The target is an Inovirus Gp2 family protein from Rhodobacterales.

Target sequence: MIQSALKHFYLRHPVPNPINITLTQKQVVDGQRIDDEISSANFRHFRNLLNSHLFGNAYKRHGRQLAMLVVRENGAWHRHHIHAIIEKPDHLTIEEFIALVLDCWTKTRFGYREHHFEQPTTQERKTGWLNYLLKKRSKDDLASSIDWANSTCFERR

Starting minibinder: MSFESKLLRLERILEIIDEQAKMLREMVKKIQNEEAAKEFEKLQEKHKKIVEDFENVTEKTYDSVFKKMVELIKEYEALYKKYKHLLN

Computed backbone of the complex, before any changes:
Amino acid sequence: MIQSALKHFYLRHPVPNPINITLTQKQVVDGQRIDDEISSANFRHFRNLLNSHLFGNAYKRHGRQLAMLVVRENGAWHRHHIHAIIEKPDHLTIEEFIALVLDCWTKTRFGYREHHFEQPTTQERKTGWLNYLLKKRSKDDLASSIDWANSTCFERR
Amino acid sequence: MSFESKLLRLERILEIIDEQAKMLREMVKKIQNEEAAKEFEKLQEKHKKIVEDFENVTEKTYDSVFKKMVELIKEYEALYKKYKHLLN
């Protein structure tokens, strides 16, 4: 049910220039084990670094920011992978953007260096990733897997 | 994040909640199960209160309203998962 509602919402408010990204996280830092709340706070730090670099005062004063849909993968064995659709700004190449994303991510307390990315070039690939992202998490409680606070696609651009 | 951006986020999340409620209403009608109907009505009362809280939201109450909305999303999904096996 929630998967269908999210797909309908995303069709009305899609992430523009979408890049499909999987980010990985450290499991324990300074004796603190990662959980959903810590993961969300860590991603917020990443998001602030990225948007501050790109937009400066337009971000800090006026909230100009990249659109994102952010989904956590939870599991005892996994590194709490983050699966996201992130807007690429027009002025950067894919290579420049990924380098910036990784630079910002690895500056965060829990950001780990392993990652995967894809720039979808067709509507089929964009839809396929969205369906995969939402379907993969439906067994594990998709409503709890969405990072609602960091999914800026819920803020109109 | 500006207060205007916070209001927009809550409005967008309410779009998700409204879609869930519509789909659950259809399920509850189809399955004709008294327990599911009772549980849905309880969540509908929470939904009404959340809409009231949103209409009166301030900088101070934003985090509470946001949390309530996300919890309602989870509660609607749990209701669906509990009774979806009665759809055939």

All structures and binding outcomes here are computed predictions, and none has been measured.

## Variant 1

Is binding to the target preserved, improved, or reduced following E19Y and M23K in the binder's first helix?

Prediction: Preserved. Binder E19 touches target A5 and hydrogen-bonds to H8. Tyrosine keeps both neighbours and reaches S4 but gives up the bond, while lysine at 23 lies against target M1 as methionine does. Binder Q20 loses target I2. Gains and losses may cancel, and the starting sequence remains the working design.

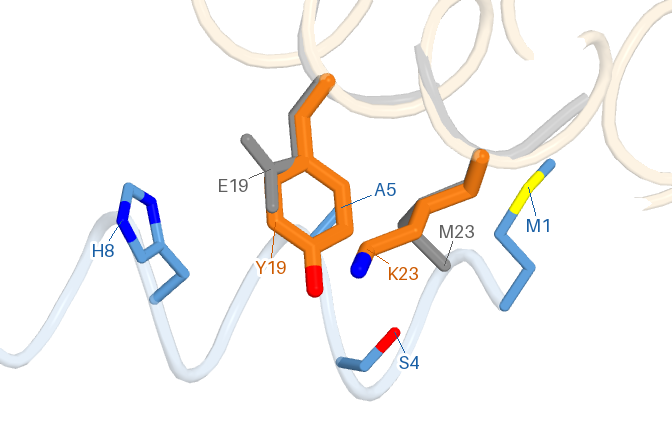
E19Y and M23K beside target M1, S4, A5 and H8, with old side chains gray, new ones orange and target residues blue. The close-ups each come from a single predicted structure, whose polar contacts are dashed; the text follows the consensus of the predictions, so the two can differ.

## Variant 2

If the binder carried R12F and E19Q, both in helix 1, would its binding get stronger?

Prediction: Yes, it would get stronger. Binder R12 touches target F9, H13 and F154, whereas phenylalanine settles among L6, F9, Y10, W148 and S151 to C153. This largely hydrophobic pocket plausibly suits a ring better than a charge, though the swaps are not tested separately. Binder Q19 stays against target A5 and H8 without the hydrogen bond.

Elsewhere, binder S2 meets target H62, binder S5 hydrogen-bonds to target Q65 and the G63 backbone, and binder R9 loses its salt bridge to target E155. Both swaps enter the working design.

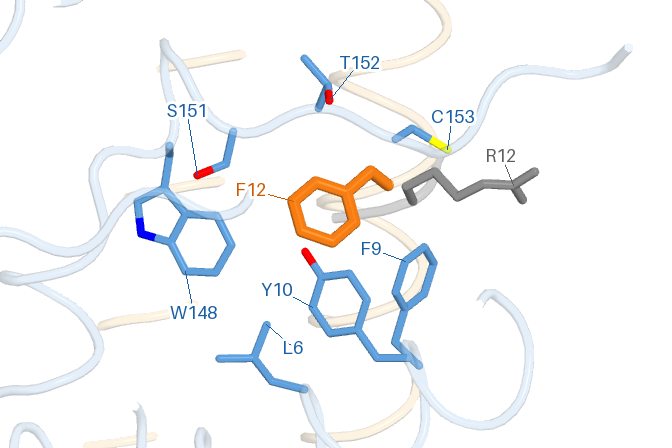
R12F among target L6, F9, Y10, W148 and S151 to C153.

## Variant 3

True or false: relative to the working design, Q20M and M23Q in helix 1 would favor binding.

Prediction: False; binding would be essentially unaffected. Methionine at 20 covers target M1 and I2, as glutamine does. Glutamine at 23 keeps target M1 and turns a simple contact with S4 into a hydrogen bond, while binder S2 loses target H62. The same surface stays covered, which may explain the tie. Neither swap is kept.

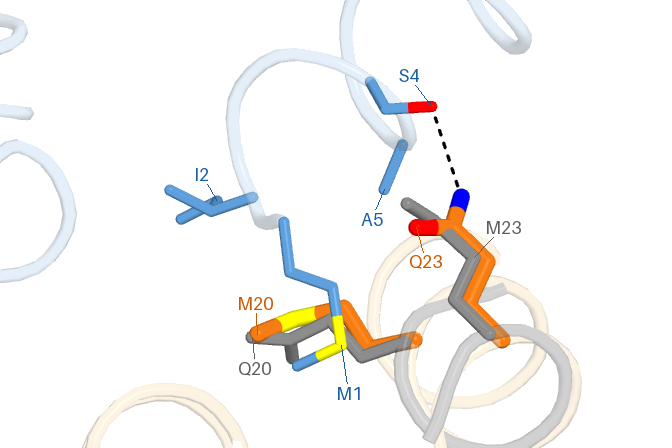
Q20M and M23Q near target M1, I2, S4 and A5.

## Variant 4

Do F12M and Q20A in helix 1 make the binder–target association less stable?

Prediction: Yes, it becomes less stable. Methionine at 12 retains target F9 and S151 to C153 but misses L6, Y10 and W148. Alanine at 20 keeps target M1 but falls short of I2, which binder I73 now touches. A backbone hydrogen bond and a salt bridge also disappear elsewhere. Thinner hydrophobic coverage is a possible cause, but this pair cannot show which swap matters. Both are dropped.

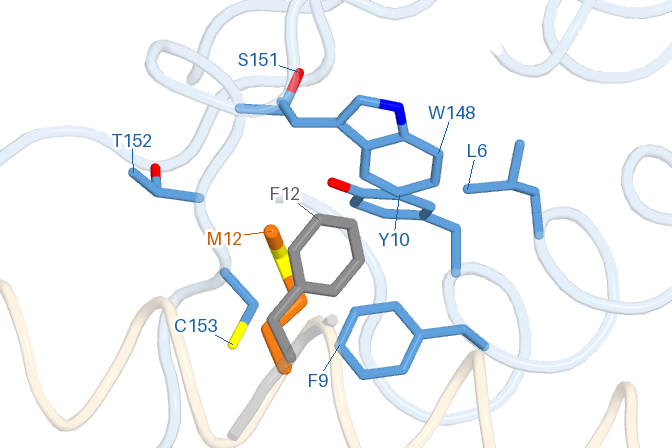
F12M among target L6, F9, Y10, W148 and S151 to C153.

## Variant 5

How do L8M in helix 1 and E77K in helix 3 alter the way the binder recognises the target?

Prediction: Recognition worsens greatly. In the working design, binder L8 rests against target E155 and R156, and binder E77 touches target M1 and hydrogen-bonds to the I2 backbone. The variant cannot be placed reliably, so its contacts are unknown. Lysine cannot accept a hydrogen bond as glutamate does, which could matter, although L8M may contribute. The working design stands.

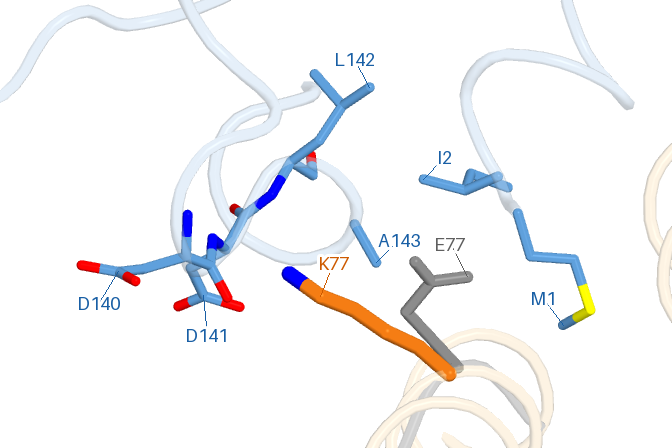
E77K laid onto the earlier design's pose, near target M1, I2 and D140 to A143.

## Variant 6

Statement: E77Y and K81I in helix 3 would impair recognition of the target. True?

Prediction: True, recognition would be severely impaired. Tyrosine at 77 still touches target I2 but loses M1 and the backbone hydrogen bond. Isoleucine at 81 cannot replace lysine's bond to the target D140 backbone and finds no lasting partner. Binder K74 also leaves target S144, and binder E11 loses its salt bridge to target R156. Nonpolar bulk seems a poor substitute for these polar links, and the pair is discarded.

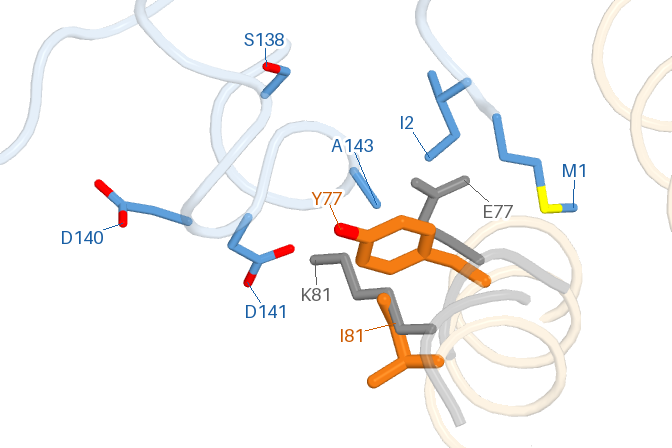
E77Y and K81I near target M1, I2, S138, D140, D141 and A143.

## Variant 7

Is binding preserved, improved, or reduced following E77T alone in helix 3?

Prediction: Greatly reduced. Threonine touches target S144 instead of M1 and I2, and the binder sits differently. Its N-terminal end leaves target H62, G63 and Q65 for E155 and R156. This lone swap shows that position 77 matters, probably because glutamate has both the reach and the chemistry to bond to the target I2 backbone. E77 stays.

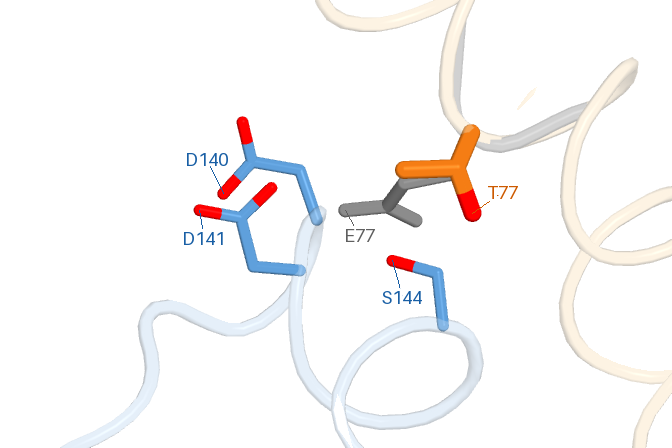
E77T with the old binder laid onto the new pose, near target D140, D141 and S144.

## Variant 8

If the binder carried S2T in its N-terminal loop and Q20M in helix 1, would its binding get stronger?

Prediction: Yes, it would get stronger. Binder S2 touches target H62 and hydrogen-bonds to the G63 backbone. Threonine gives up that bond but lies along R61, H62 and G63. Methionine at 20 offers target M1 and I2 a more hydrophobic partner than glutamine. Q20M brings no predicted gain alongside M23Q in variant 3, so threonine may be helping, but neither swap is isolated. Both join the working design.

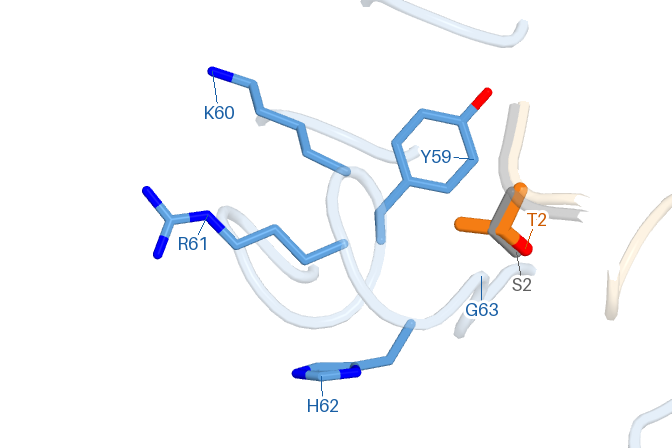
S2T beside target Y59, K60, R61, H62 and G63.

## Variant 9

True or false: relative to the working design, E11R and F12L in helix 1 would favor binding.

Prediction: False; they would strongly disfavor it. Neither residue at 11 holds a stable target contact in this comparison. Leucine at 12 keeps target F9 but trades L6, Y10, W148 and C153 for F154 and E155, and binder T2 and S5 lose contacts as well. Branched leucine may fit the pocket poorly, or the new positive charge may be unwelcome near target R156. Neither swap is adopted.

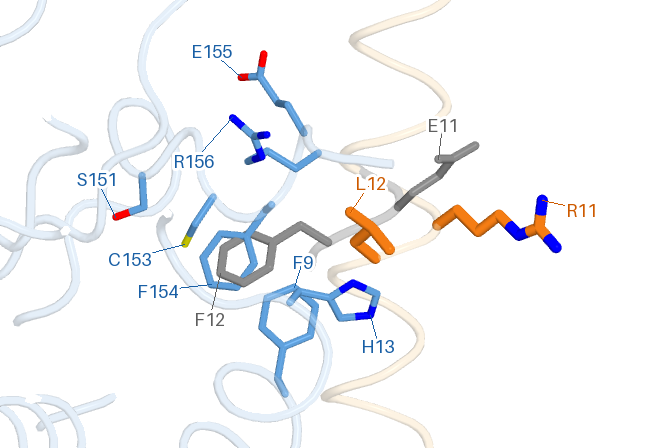
F12L and E11R near target F9, H13, S151 and C153 to R156.

## Variant 10

Do E11D and I16L in helix 1 make the association less stable?

Prediction: Yes, it becomes much less stable. Aspartate at 11 forms a salt bridge with target R156, where glutamate has no regular partner. Leucine at 16 keeps isoleucine's contacts with target A5, L6 and F9 and adds W148. These apparent gains do not explain the outcome. The working design keeps E11 and I16.

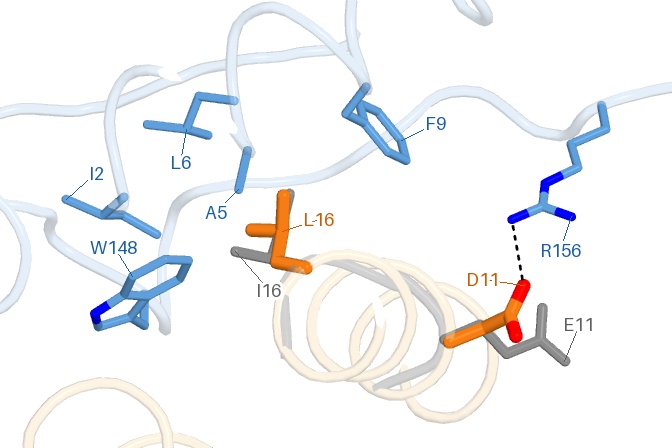
I16L and E11D near target I2, A5, L6, F9, W148 and R156.

## Variant 11

How do R9V and M20Y in helix 1 alter the way the binder recognises the target?

Prediction: Recognition worsens greatly. Binder R9, despite lying near the positive target R47, hydrogen-bonds to the backbone of target W148 and A149. Binder M20 covers target M1 and I2. No dependable arrangement emerges for the variant, so any reason is tentative: valine's side chain cannot make those bonds, and tyrosine may crowd the target's N-terminus. Both swaps are set aside.

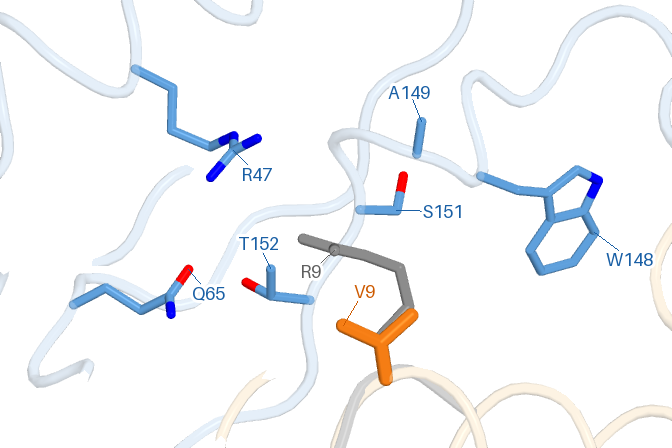
R9V laid onto the earlier design's pose, near target R47, Q65, W148, A149, S151 and T152.

## Variant 12

Statement: M1E in the binder's N-terminal loop would impair recognition. True?

Prediction: Not true; recognition would improve. Binder M1 only grazes target R47, whereas glutamate forms a salt bridge with it. This charge pairing is the likely source of the gain, apparently outweighing the lost hydrogen bond from binder S5 to the target G63 backbone. M1E becomes part of the working design.

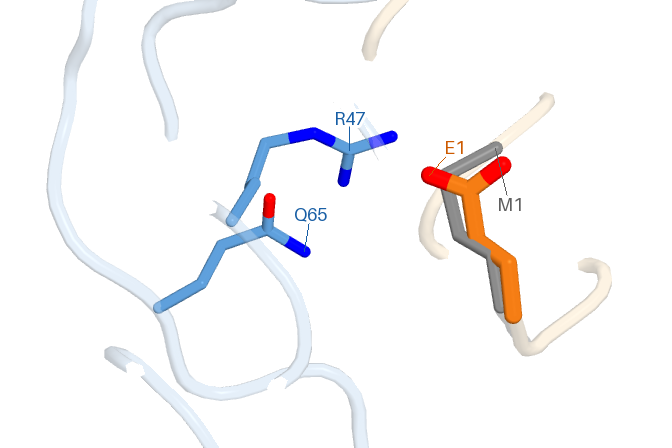
M1E near target R47 and Q65.

## Variant 13

Is binding preserved, improved, or reduced following S5G in helix 1 and Y80W in helix 3?

Prediction: Preserved. Binder S5 hydrogen-bonds to target Q65 and touches F154, while glycine merely brushes G63 and Q65. Tryptophan at 80 rests on target M1 as tyrosine does, and binder T2 gains target G63. The serine's bond appears dispensable, at least in this combination. The working design is unchanged.

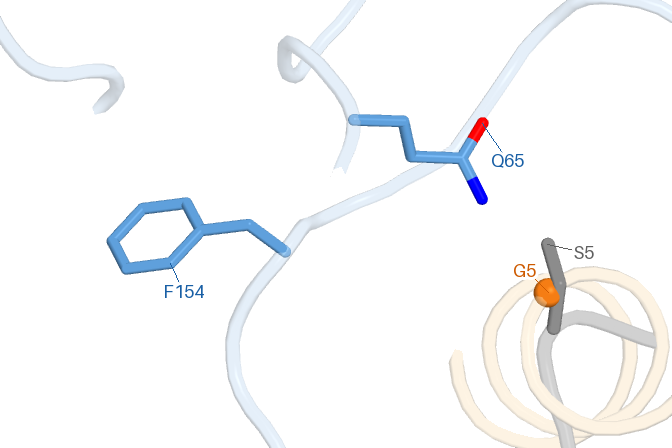
S5G near target Q65 and F154.

## Variant 14

If the binder carried E15I in helix 1 and Y80M in helix 3, would its binding get stronger?

Prediction: No, it would weaken sharply instead. Isoleucine at 15 keeps target F9 but cannot make glutamate's salt bridge to target R12. Methionine at 80 leaves target M1 and only skims D140. The binder repositions, and its E1 loses target R47 and ends up near the similarly charged E155. Either the missing charge or the missing ring could be responsible. Neither swap is kept.

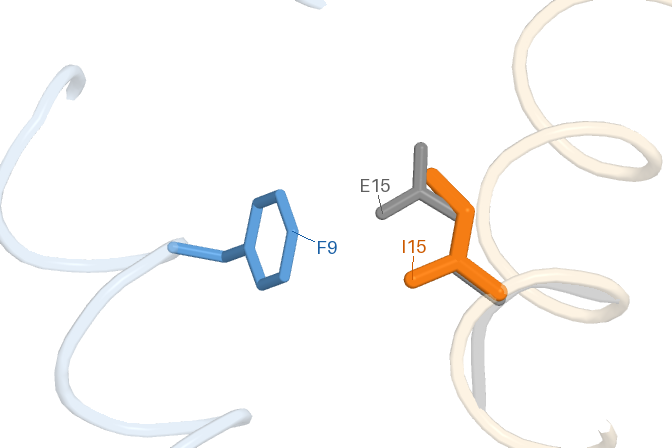
E15I with the old binder laid onto the new pose, beside target F9.

## Variant 15

True or false: relative to the working design, E1Q in the N-terminal loop and E15R in helix 1 would favor binding.

Prediction: False; they would strongly disfavor it. Neutral glutamine at 1 loses the salt bridge to target R47 and makes only faint contacts. Arginine at 15 keeps target F9, hydrogen-bonds to H13 and pairs with E155 instead of R12. The new links seem not to make up for removing the acidic partners of these target arginines, though each swap's share is unknown. Both glutamates stay.

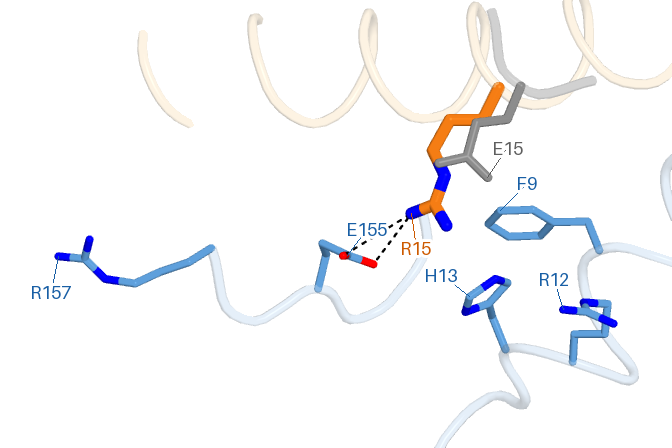
E15R near target F9, R12, H13, E155 and R157.

## Variant 16

Does F12M alone in helix 1 make the association less stable?

Prediction: No, stability is about the same. Methionine keeps target F9 and S151 and exchanges Y10 and W148 for T152 and C153, while binder I16 loses target A5. A flexible hydrophobic chain evidently can stand in for the ring. This points toward Q20A as the liability in variant 4, although the surrounding sequence has since changed. F12 is retained.

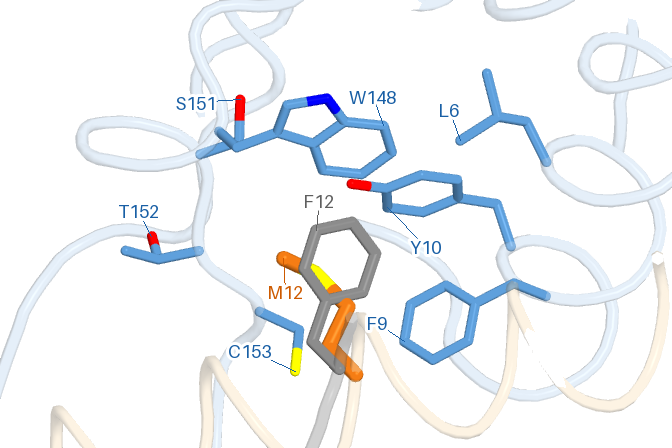
F12M among target L6, F9, Y10, W148 and S151 to C153.

## Variant 17

How does T2N in the N-terminal loop alter the way the binder recognises the target?

Prediction: Recognition is essentially unchanged. Threonine leans against target R61, while asparagine hydrogen-bonds to that residue's backbone. The two ways of holding it seem comparable, and the working design keeps T2.

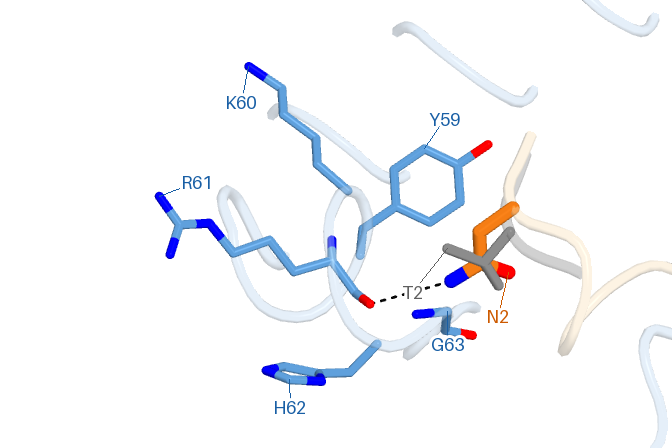
T2N beside target Y59, K60, R61, H62 and G63.

## Variant 18

Statement: Y80F in helix 3 would impair recognition. True?

Prediction: Not true; recognition stays steady. Phenylalanine lies against target M1 just as tyrosine does, suggesting that the hydroxyl adds little. The swap is not carried forward.

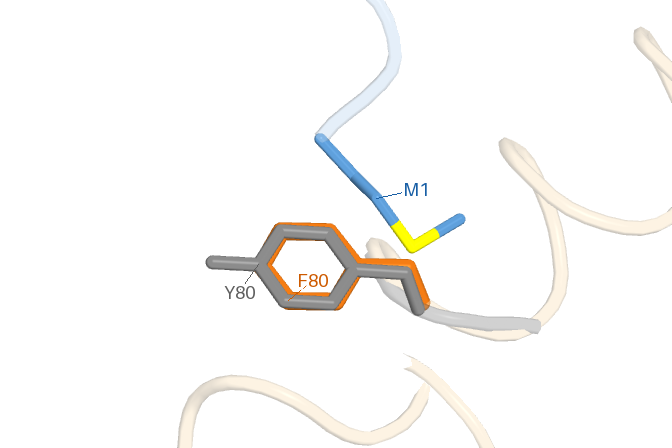
Y80F beside target M1.

## What the predictions favor

The best design overall is variant 12, carrying M1E, S2T, R12F, E19Q and Q20M. It has a confidently modelled interface and is predicted to bind far better than the start.

Final sequence: ETFESKLLRLEFILEIIDQMAKMLREMVKKIQNEEAAKEFEKLQEKHKKIVEDFENVTEKTYDSVFKKMVELIKEYEALYKKYKHLLN

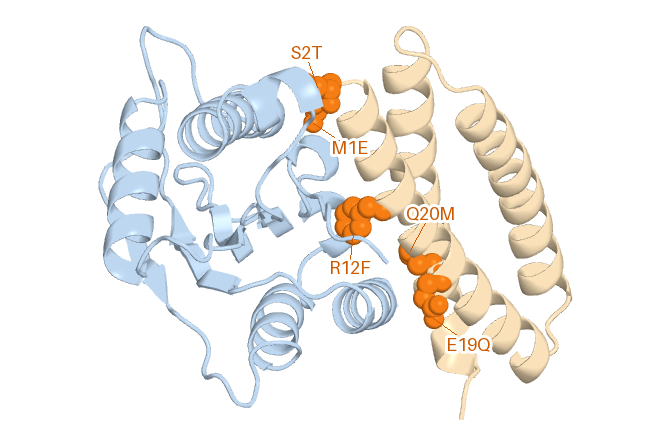
The final complex, with the target pale blue, the binder pale orange and side chains that differ from the start as orange spheres.

The predictions favor a hydrophobic core along binder helix 1: phenylalanine or methionine at 12 by target F9 and S151, isoleucine at 16 against target A5, L6 and F9, and a long side chain such as methionine at 20 over target M1 and I2. In helix 3, any of the aromatic rings tried at 80 suits target M1. Binder F66, V70 and I73 cover target W148 but are untested.

Around this core, single swaps support glutamate at 77 for the target I2 backbone and glutamate at 1 for target R47. Paired swaps suggest, less firmly, keeping binder E15 for target R12 and binder R9 for the target A149 backbone. Position 2 accepts threonine or asparagine, and positions 5, 19 and 23 look tolerant.

The predictions argue against removing these polar anchors or shrinking position 20 to alanine. Leucine at 12 or 16 also warrants caution, though each is tried only alongside a swap at 11. Extra contacts alone do not guarantee better predicted binding.